# Fitting a minibinder to NAD(+)--protein-arginine ADP-ribosyltransferase

A site that mixes greasy side chains with charged ones poses an awkward problem: a binder must cover the nonpolar surface while giving a partner to each polar group it takes out of water. This site, on an NAD(+)--protein-arginine ADP-ribosyltransferase from Pseudomonadota, placed methionine, phenylalanine and leucine among glutamates and arginines.

Target sequence: MTLDKFRIIAQQKCWGSYATSLLHDAGAVSEVRDSFGTYWIEAGHVMREQIADDQLLVRLLRRILCPYTGTSMELYRGENRSRWQNHSIGLAWTSSIETARMFGGGLNAVQSGGVLLKASFKPETIISGPNDHSKYLGEDQYTIDPFFLSDLSVVEFFPPTR

Starting 63-residue minibinder: MDLEERIRELLKVQGAEAGLTEKQFEKALHNLFVSMDSADINDDTTDEEIEEFIEIAIKAVQQ

Structure prediction before any mutation:
């Protein structure tokens, strides 16, 4: 299964119905597992928006992504300041404070500025750790369960990039 | 041309001018895609606006 199929589903705005079909078909899950992990890392915000149901999304992610089996971790995210204020924080967190600072101080700091977030995550609140694609890019991306986003700290604020 | 293709083509030009390695290009492209929502990059965004955003991504991968 290629990433091109996932892009077409996104263009058609069909991730909601596709996610439902994947949850009911274990053979389909097996066939797409590796491509899905790469697409989730690249376009997770598109998937989350089109699925529009974090309970459904979490079930899908836990079904398809390689389960996290490590210990508790301290993770970071560079987030858009407006998204942080509106409790709309993304699910991609990294063990690299430098990577998180890059996003919070640059690409994610448009208009409202950015924020560097830090939190401790118990193993059961981490859906998946970095796959080979994330390691290749040097991002060390972890996928967290949105229903356990609590007790986060602000490490730093950044001015708007434009 | 679709928005992702526009970004890829613009990054090819700016990246070549900046001397990006293949890995740096892939990392910059990834960073642009995951930040499009926060940057309000959509079909109405001009090529000039996308080029400004691309410059941020290029600088980030070159340190």
């Amino acid at each position: 299964m290629t990433l091109d199929k996932f892009r077409i589903i996104a263009q058609q705005k069909c991730w909601g119905s596709y996610a439902t079909s994947l949850l009911h078909d274990a053979g389909a899950v097996s066939e797409v597992r590796d491509s899905f992990g790469t697409y989730w890392i690249e376009a997770g915000h598109v998937m989350r928006e089109q699925i529009a149901d974090d309970q459904l999304l979490v079930r899908l992610l836990r079904r398809i992504l390689c389960p996290y089996t490590g210990t508790s971790m301290e993770l970071y995210r560079g987030e858009n300041r407006s998204r942080w204020q509106n409790h709309s924080i993304g699910l991609a967190w990294t063990s690299s404070i430098e990577t998180a600072r890059m996003f919070g101080g640059g690409l994610n700091a448009v208009q409202s500025g950015g924020v560097l977030l830090k939190a401790s995550f118990k193993p059961e609140t981490i859906i998946s750790g970095p796959n080979d694609h994330s390691k290749y890019l040097g991002e060390d991306q972890y996928t967290i369960d949105p229903f356990f986003l609590s007790d986060l700290s602000v490490v730093e604020f950044f001015p708007p990039t434009r | 041309m679709d928005l992702e293709e526009r970004i890829r083509e613009l990054l090819k030009v700016q990246g070549a001018e900046a001397g990006l390695t293949e890995k740096q290009f892939e990392k910059a492209l990834h960073n642009l895609f995951v930040s499009m929502d926060s940057a309000d990059i959509n079909d109405d965004t001009t090529d000039e606006e996308i080029e400004e955003f691309i410059e941020i991504a290029i600088k980030a991968v070159q340190q």

All structures and binding changes described here were computed, and none was measured at the bench. Each variant was made from the incumbent, the best design up to that point.

## 1. p.Asp2Ile + p.Leu32Phe

The p.Asp2Ile + p.Leu32Phe variant was predicted to associate less readily than the incumbent and was dropped. Binder Ile2, in a loop, and Phe32, in helix 2, made fuller contact with target Gln11 and Leu107, respectively. However, helix 2 lost hydrogen bonds to target Glu42, Tyr136 and the Leu137 backbone, which may have outweighed the added packing.

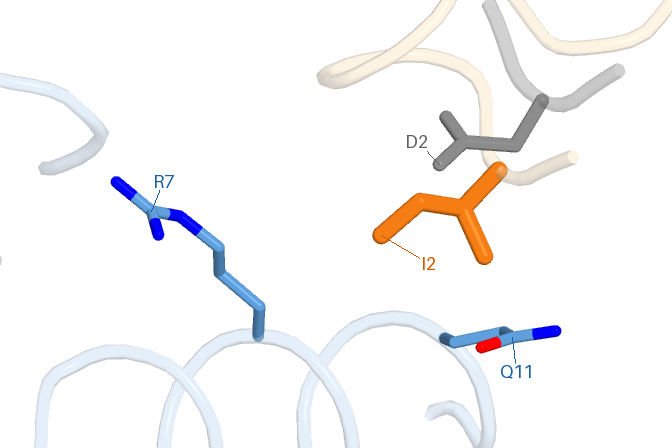
The p.Asp2Ile substitution (old side chain gray, new orange) beside target Arg7 and Gln11 (blue). Here and below, any dashes link polar atoms that lie close in one sampled model; a bond that most other predictions lack is treated as absent in the text.

## 2. p.Lys27Ser + p.His30Lys

Against the incumbent, p.Lys27Ser + p.His30Lys was predicted to give a poorer binder and was set aside. In helix 2, position 27 traded a hydrogen bond to the target's Leu137 backbone for one to Glu139. Binder Lys30 formed a salt bridge with that glutamate but lacked histidine's hydrogen bond to target Glu42. The new pairings apparently did not repay the losses.

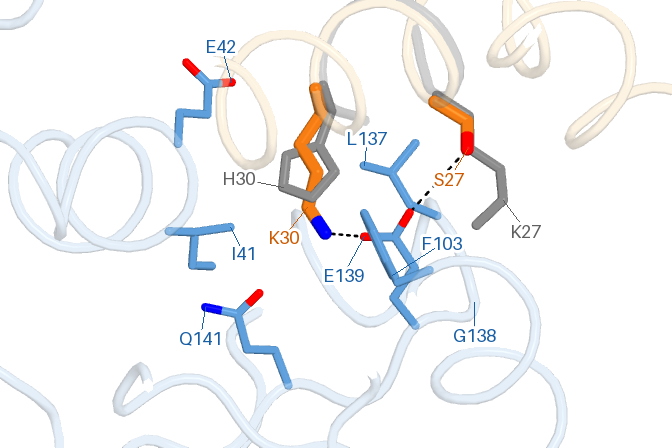
The p.Lys27Ser + p.His30Lys substitutions near target Glu42, Leu137 and Glu139.

## 3. p.Ser38Gln

As for p.Ser38Gln, the modelled design bound about as well as before, so serine stayed. In helix 2, serine had rested against target Asn108. The longer glutamine also reached target Arg83 and hydrogen-bonded to Glu79 and the Asn80 backbone. The contacts did not explain why this brought no benefit.

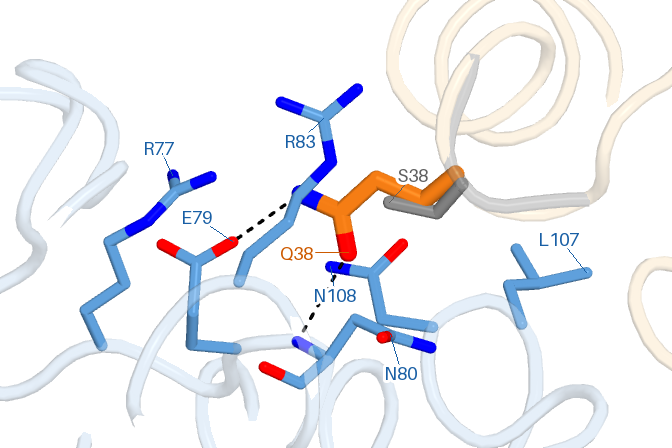
The p.Ser38Gln substitution among target Glu79, Asn80, Arg83 and Asn108.

## 4. p.Ala39Arg

For p.Ala39Arg, predicted binding was down, and alanine remained in helix 2. Arginine kept the contact with target Val110 and hydrogen-bonded to Thr161 and the backbones of Gly106 and Leu107. Alanine's backbone hydrogen bond to target Arg162 disappeared, as did packing between binder Ala57 and target Leu107, suggesting that the bulky side chain disturbed the local fit.

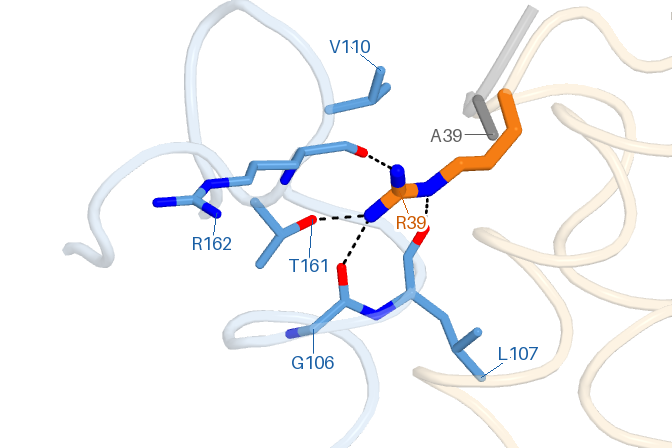
The p.Ala39Arg substitution with target Gly106, Leu107, Val110, Thr161 and Arg162.

## 5. p.Glu26Leu

With p.Glu26Leu, the computed complex seemed just as tightly bound, and the incumbent stood. Leucine could not reproduce this helix 2 glutamate's hydrogen bond to target Tyr136 and only grazed the residue. Either that bond mattered little, or gains elsewhere compensated, such as a salt bridge from binder Glu52 to target Arg162.

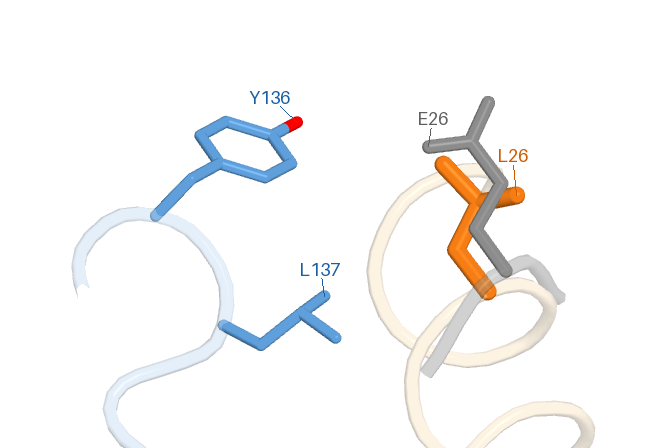
The p.Glu26Leu substitution beside target Tyr136 and Leu137.

## 6. p.Asn31Trp

Where p.Asn31Trp was made, predicted affinity slipped, so asparagine was retained. It had leaned from helix 2 against target Phe103, whereas tryptophan also covered Met102 and Leu107 and hydrogen-bonded to Glu139. Binder Lys27 and His30 lost their respective hydrogen bonds to the target's Leu137 backbone and Glu42, perhaps because the large ring displaced its neighbours.

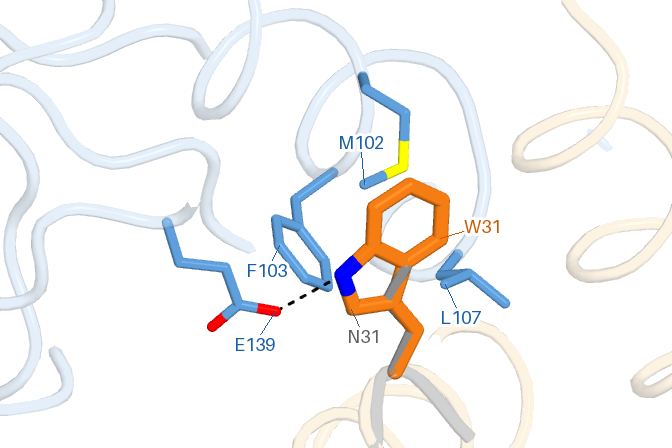
The p.Asn31Trp substitution among target Met102, Phe103, Leu107 and Glu139.

## 7. p.Phe53His + p.Ala60Gln

The p.Phe53His + p.Ala60Gln variant was predicted to associate more readily and became the incumbent. In helix 3, position 53 shifted its contact from target Leu107 to Val110. Binder Gln60 preserved alanine's contact with target Met102 and added a hydrogen bond to its backbone. An amide can supply such a bond where a methyl group cannot, although neither substitution was tested alone.

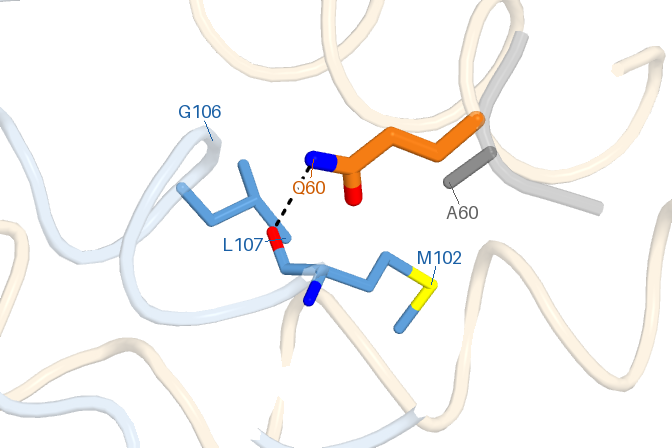
The p.Ala60Gln substitution near target Met102, Gly106 and Leu107.

## 8. p.Lys27Phe + p.Asn31Thr

Relative to the incumbent, p.Lys27Phe + p.Asn31Thr was expected to make a weaker binder and was discarded. Binder Phe27 lay against target Met102 and Leu137 without lysine's hydrogen bond to the latter's backbone, while Thr31 still met target Phe103. Hydrogen bonds to target Glu42, Glu79 and Tyr136 also vanished, so nonpolar contact may have come at the expense of polar fit.

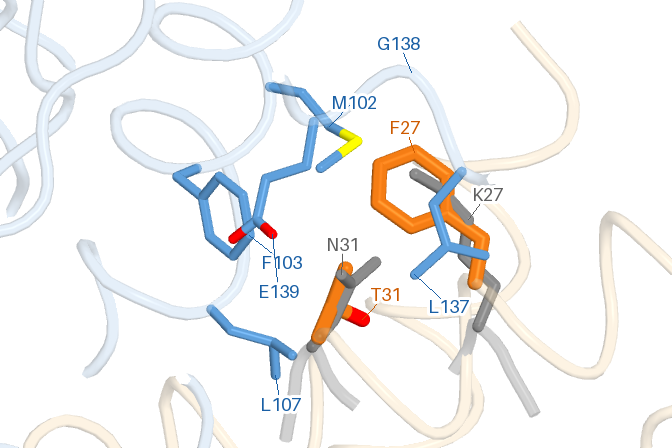
The p.Lys27Phe + p.Asn31Thr substitutions with target Met102, Phe103 and Leu137.

## 9. p.His30Lys + p.Ser35Ile

As for p.His30Lys + p.Ser35Ile, the design ended up with far worse predicted binding and was rejected. In helix 2, His30 had hydrogen-bonded to target Glu42 and Glu139, and Ser35 to target Asn108. The variant could not be placed reliably on the target, leaving no new contacts to interpret. Both variants carrying Lys30 had now fared badly, but each included another substitution.

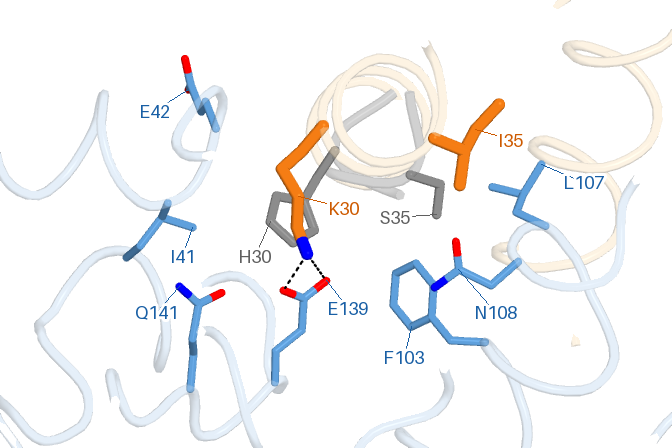
The p.His30Lys + p.Ser35Ile substitutions with target Glu42, Leu107, Asn108 and Glu139.

## 10. p.Asp37Gly

For p.Asp37Gly, computed binding was up, and glycine was carried forward. Aspartate had contacted target His45 and formed a salt bridge with Arg83; glycine scarcely reached either. Along helix 2, binder Phe33 gained contact with target Glu42, and Ser38 a hydrogen bond to target Arg77. Binder Ser35 met target Phe103 while releasing its bond to Asn108. Removing the side chain may have let the helix settle more favorably, despite glycine's usual cost to helix stability.

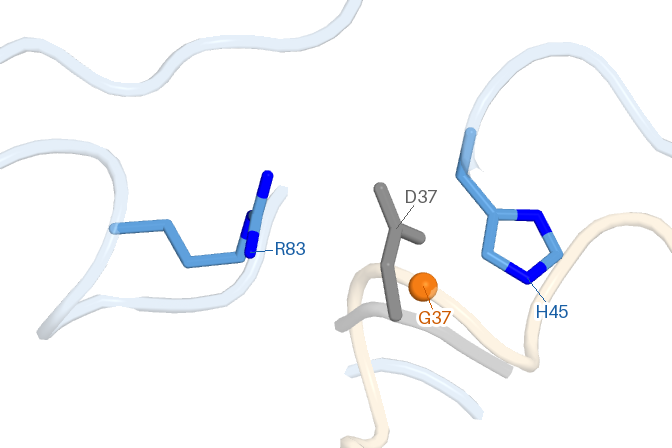
The p.Asp37Gly substitution beside target His45 and Arg83.

## 11. p.Asp2Ser + p.Val34Arg

With p.Asp2Ser + p.Val34Arg, the modelled complex appeared about as tight as before, and neither substitution was kept. Binder position 2 lost its hydrogen bond to target Gln11. In helix 2, Arg34 maintained valine's contact with target Phe103, adding a salt bridge to Glu139 and a hydrogen bond to Gln141. Gains and losses may have cancelled.

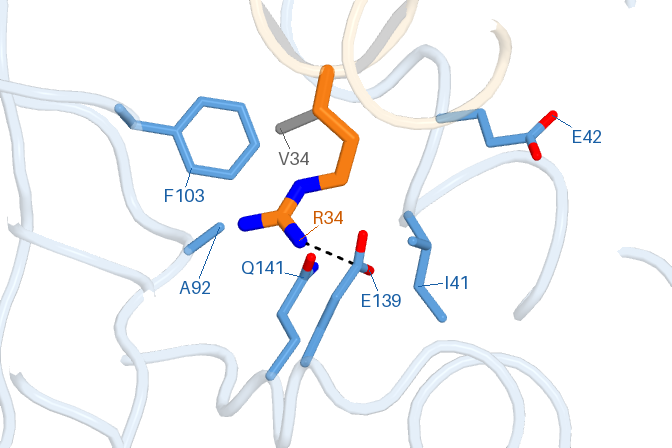
The p.Val34Arg substitution among target Phe103, Glu139 and Gln141.

## 12. p.Glu4Asp

Where p.Glu4Asp was made, predicted affinity was preserved, leaving the incumbent in place. The shorter acid in helix 1 kept the salt bridge to target Arg7 but no longer lay against it, suggesting that this packing contributed little.

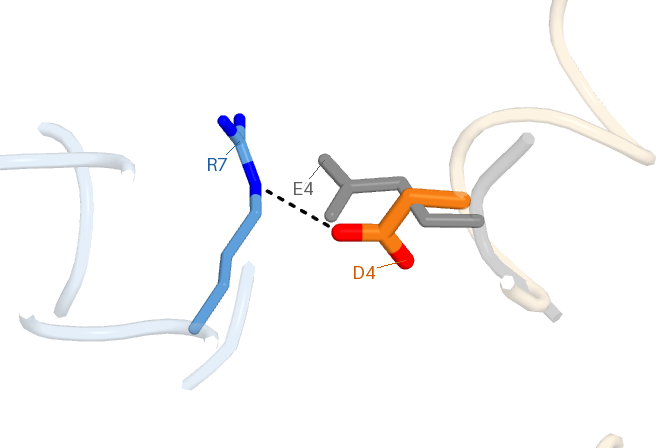
The p.Glu4Asp substitution beside target Arg7.

## 13. p.Met36Ser

The p.Met36Ser variant was predicted to associate far less readily, so methionine stayed. Its long side chain had reached from helix 2 to target His45, which serine only brushed. Binder Phe33 also lost contact with target Glu42, while binder Asp40 gained a salt bridge to target Arg83. Methionine's nonpolar bulk probably supported this stretch of the interface in a way that the new charge pair could not.

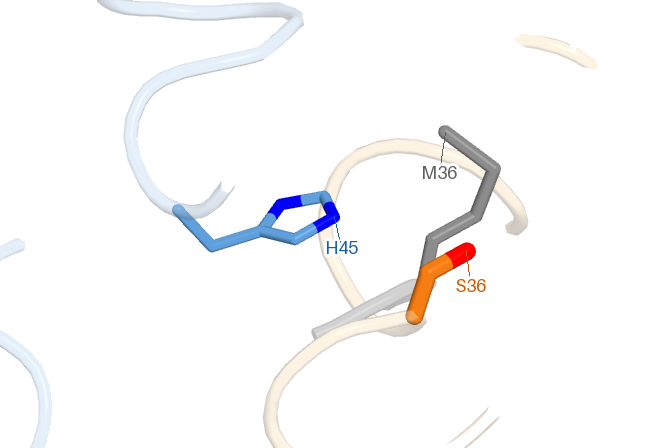
The p.Met36Ser substitution beside target His45.

## 14. p.Leu3Ala + p.Glu4Phe

Against the incumbent, p.Leu3Ala + p.Glu4Phe was predicted to give a better binder and was adopted. In helix 1, Phe4 gave up the salt bridge to target Arg7 but spread across Arg7, Ala43, His45 and Val46. Helix 3 also gained contacts with target Arg162. The aromatic packing offered a plausible explanation, since binder position 3 had no consistent target contact in either form, but an indirect contribution from alanine could not be excluded.

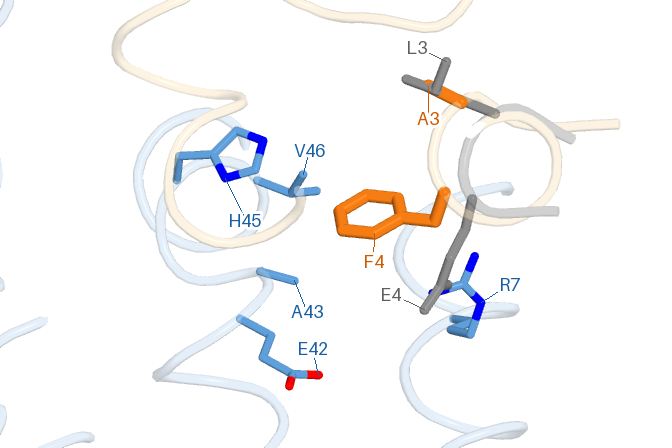
The p.Leu3Ala + p.Glu4Phe substitutions with target Arg7, Ala43, His45 and Val46.

## 15. p.Ser38Thr + p.Glu49Asp

As for p.Ser38Thr + p.Glu49Asp, expected binding ended up much as before, and the pair was left behind. Binder Thr38 kept the hydrogen bond to target Arg77, lost that to Glu79 and gained contacts with Asn80 and Arg83. In helix 3, the shorter Asp49 lost the salt bridge to target Arg162. These effects may have been small or offsetting.

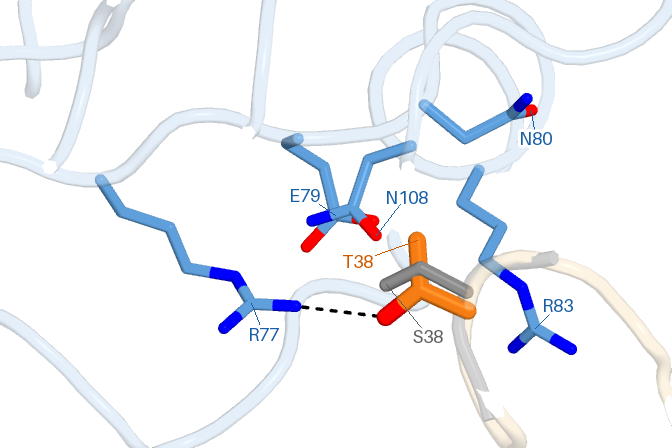
The p.Ser38Thr substitution among target Arg77, Glu79, Asn80, Arg83 and Asn108.

## 16. p.Glu52Ala

For p.Glu52Ala, predicted binding was flat, and glutamate remained. Both side chains made only glancing contact from helix 3 with target Arg162, so there was probably little to lose by removing the charge.

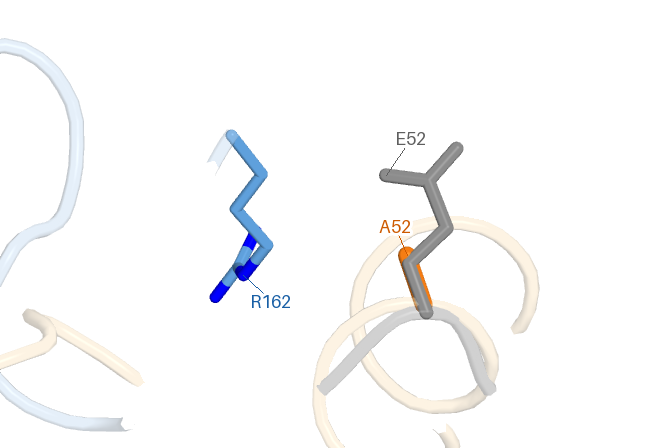
The p.Glu52Ala substitution near target Arg162.

## The final design and what this target wants

The best design was variant 14, which carried p.Leu3Ala + p.Glu4Phe + p.Asp37Gly + p.Phe53His + p.Ala60Gln. It was predicted to bind far better than the start, with a confidently modelled interface.

Final sequence: MDAFERIRELLKVQGAEAGLTEKQFEKALHNLFVSMGSADINDDTTDEEIEEHIEIAIKQVQQ

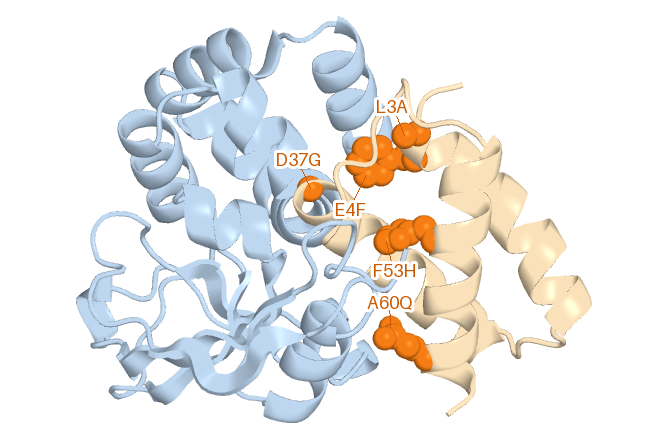
The final complex, with the target pale blue, the binder pale orange and side chains that differ from the start as orange spheres.

The predictions favored an interface centred on helix 2, with methionine's nonpolar bulk at position 36 against target His45 and glycine at 37. Binder Asn31, Val34 and Ser35 covered target Phe103. Around them, polar side chains supplied hydrogen bonds: binder Lys27 to the target's Leu137 backbone, His30 to target Glu42, His133 and Glu139, and Ser38 to target Arg77 and Glu79.

On the other helices, the predictions favored designs with an aromatic ring at position 4 against target Ala43, His45 and Val46, histidine at 53 beside target Leu107 and Arg162, and glutamine at 60 bonding to the target's Met102 backbone. Each of these arrived with a companion substitution.

The predictions argued against serine at binder position 36, tryptophan at 31, arginine at 39, and the combinations that replaced Lys27 or His30. Extra contacts alone did not ensure improvement, and every variant seen to lose the hydrogen bond from binder His30 to target Glu42 was predicted to bind worse.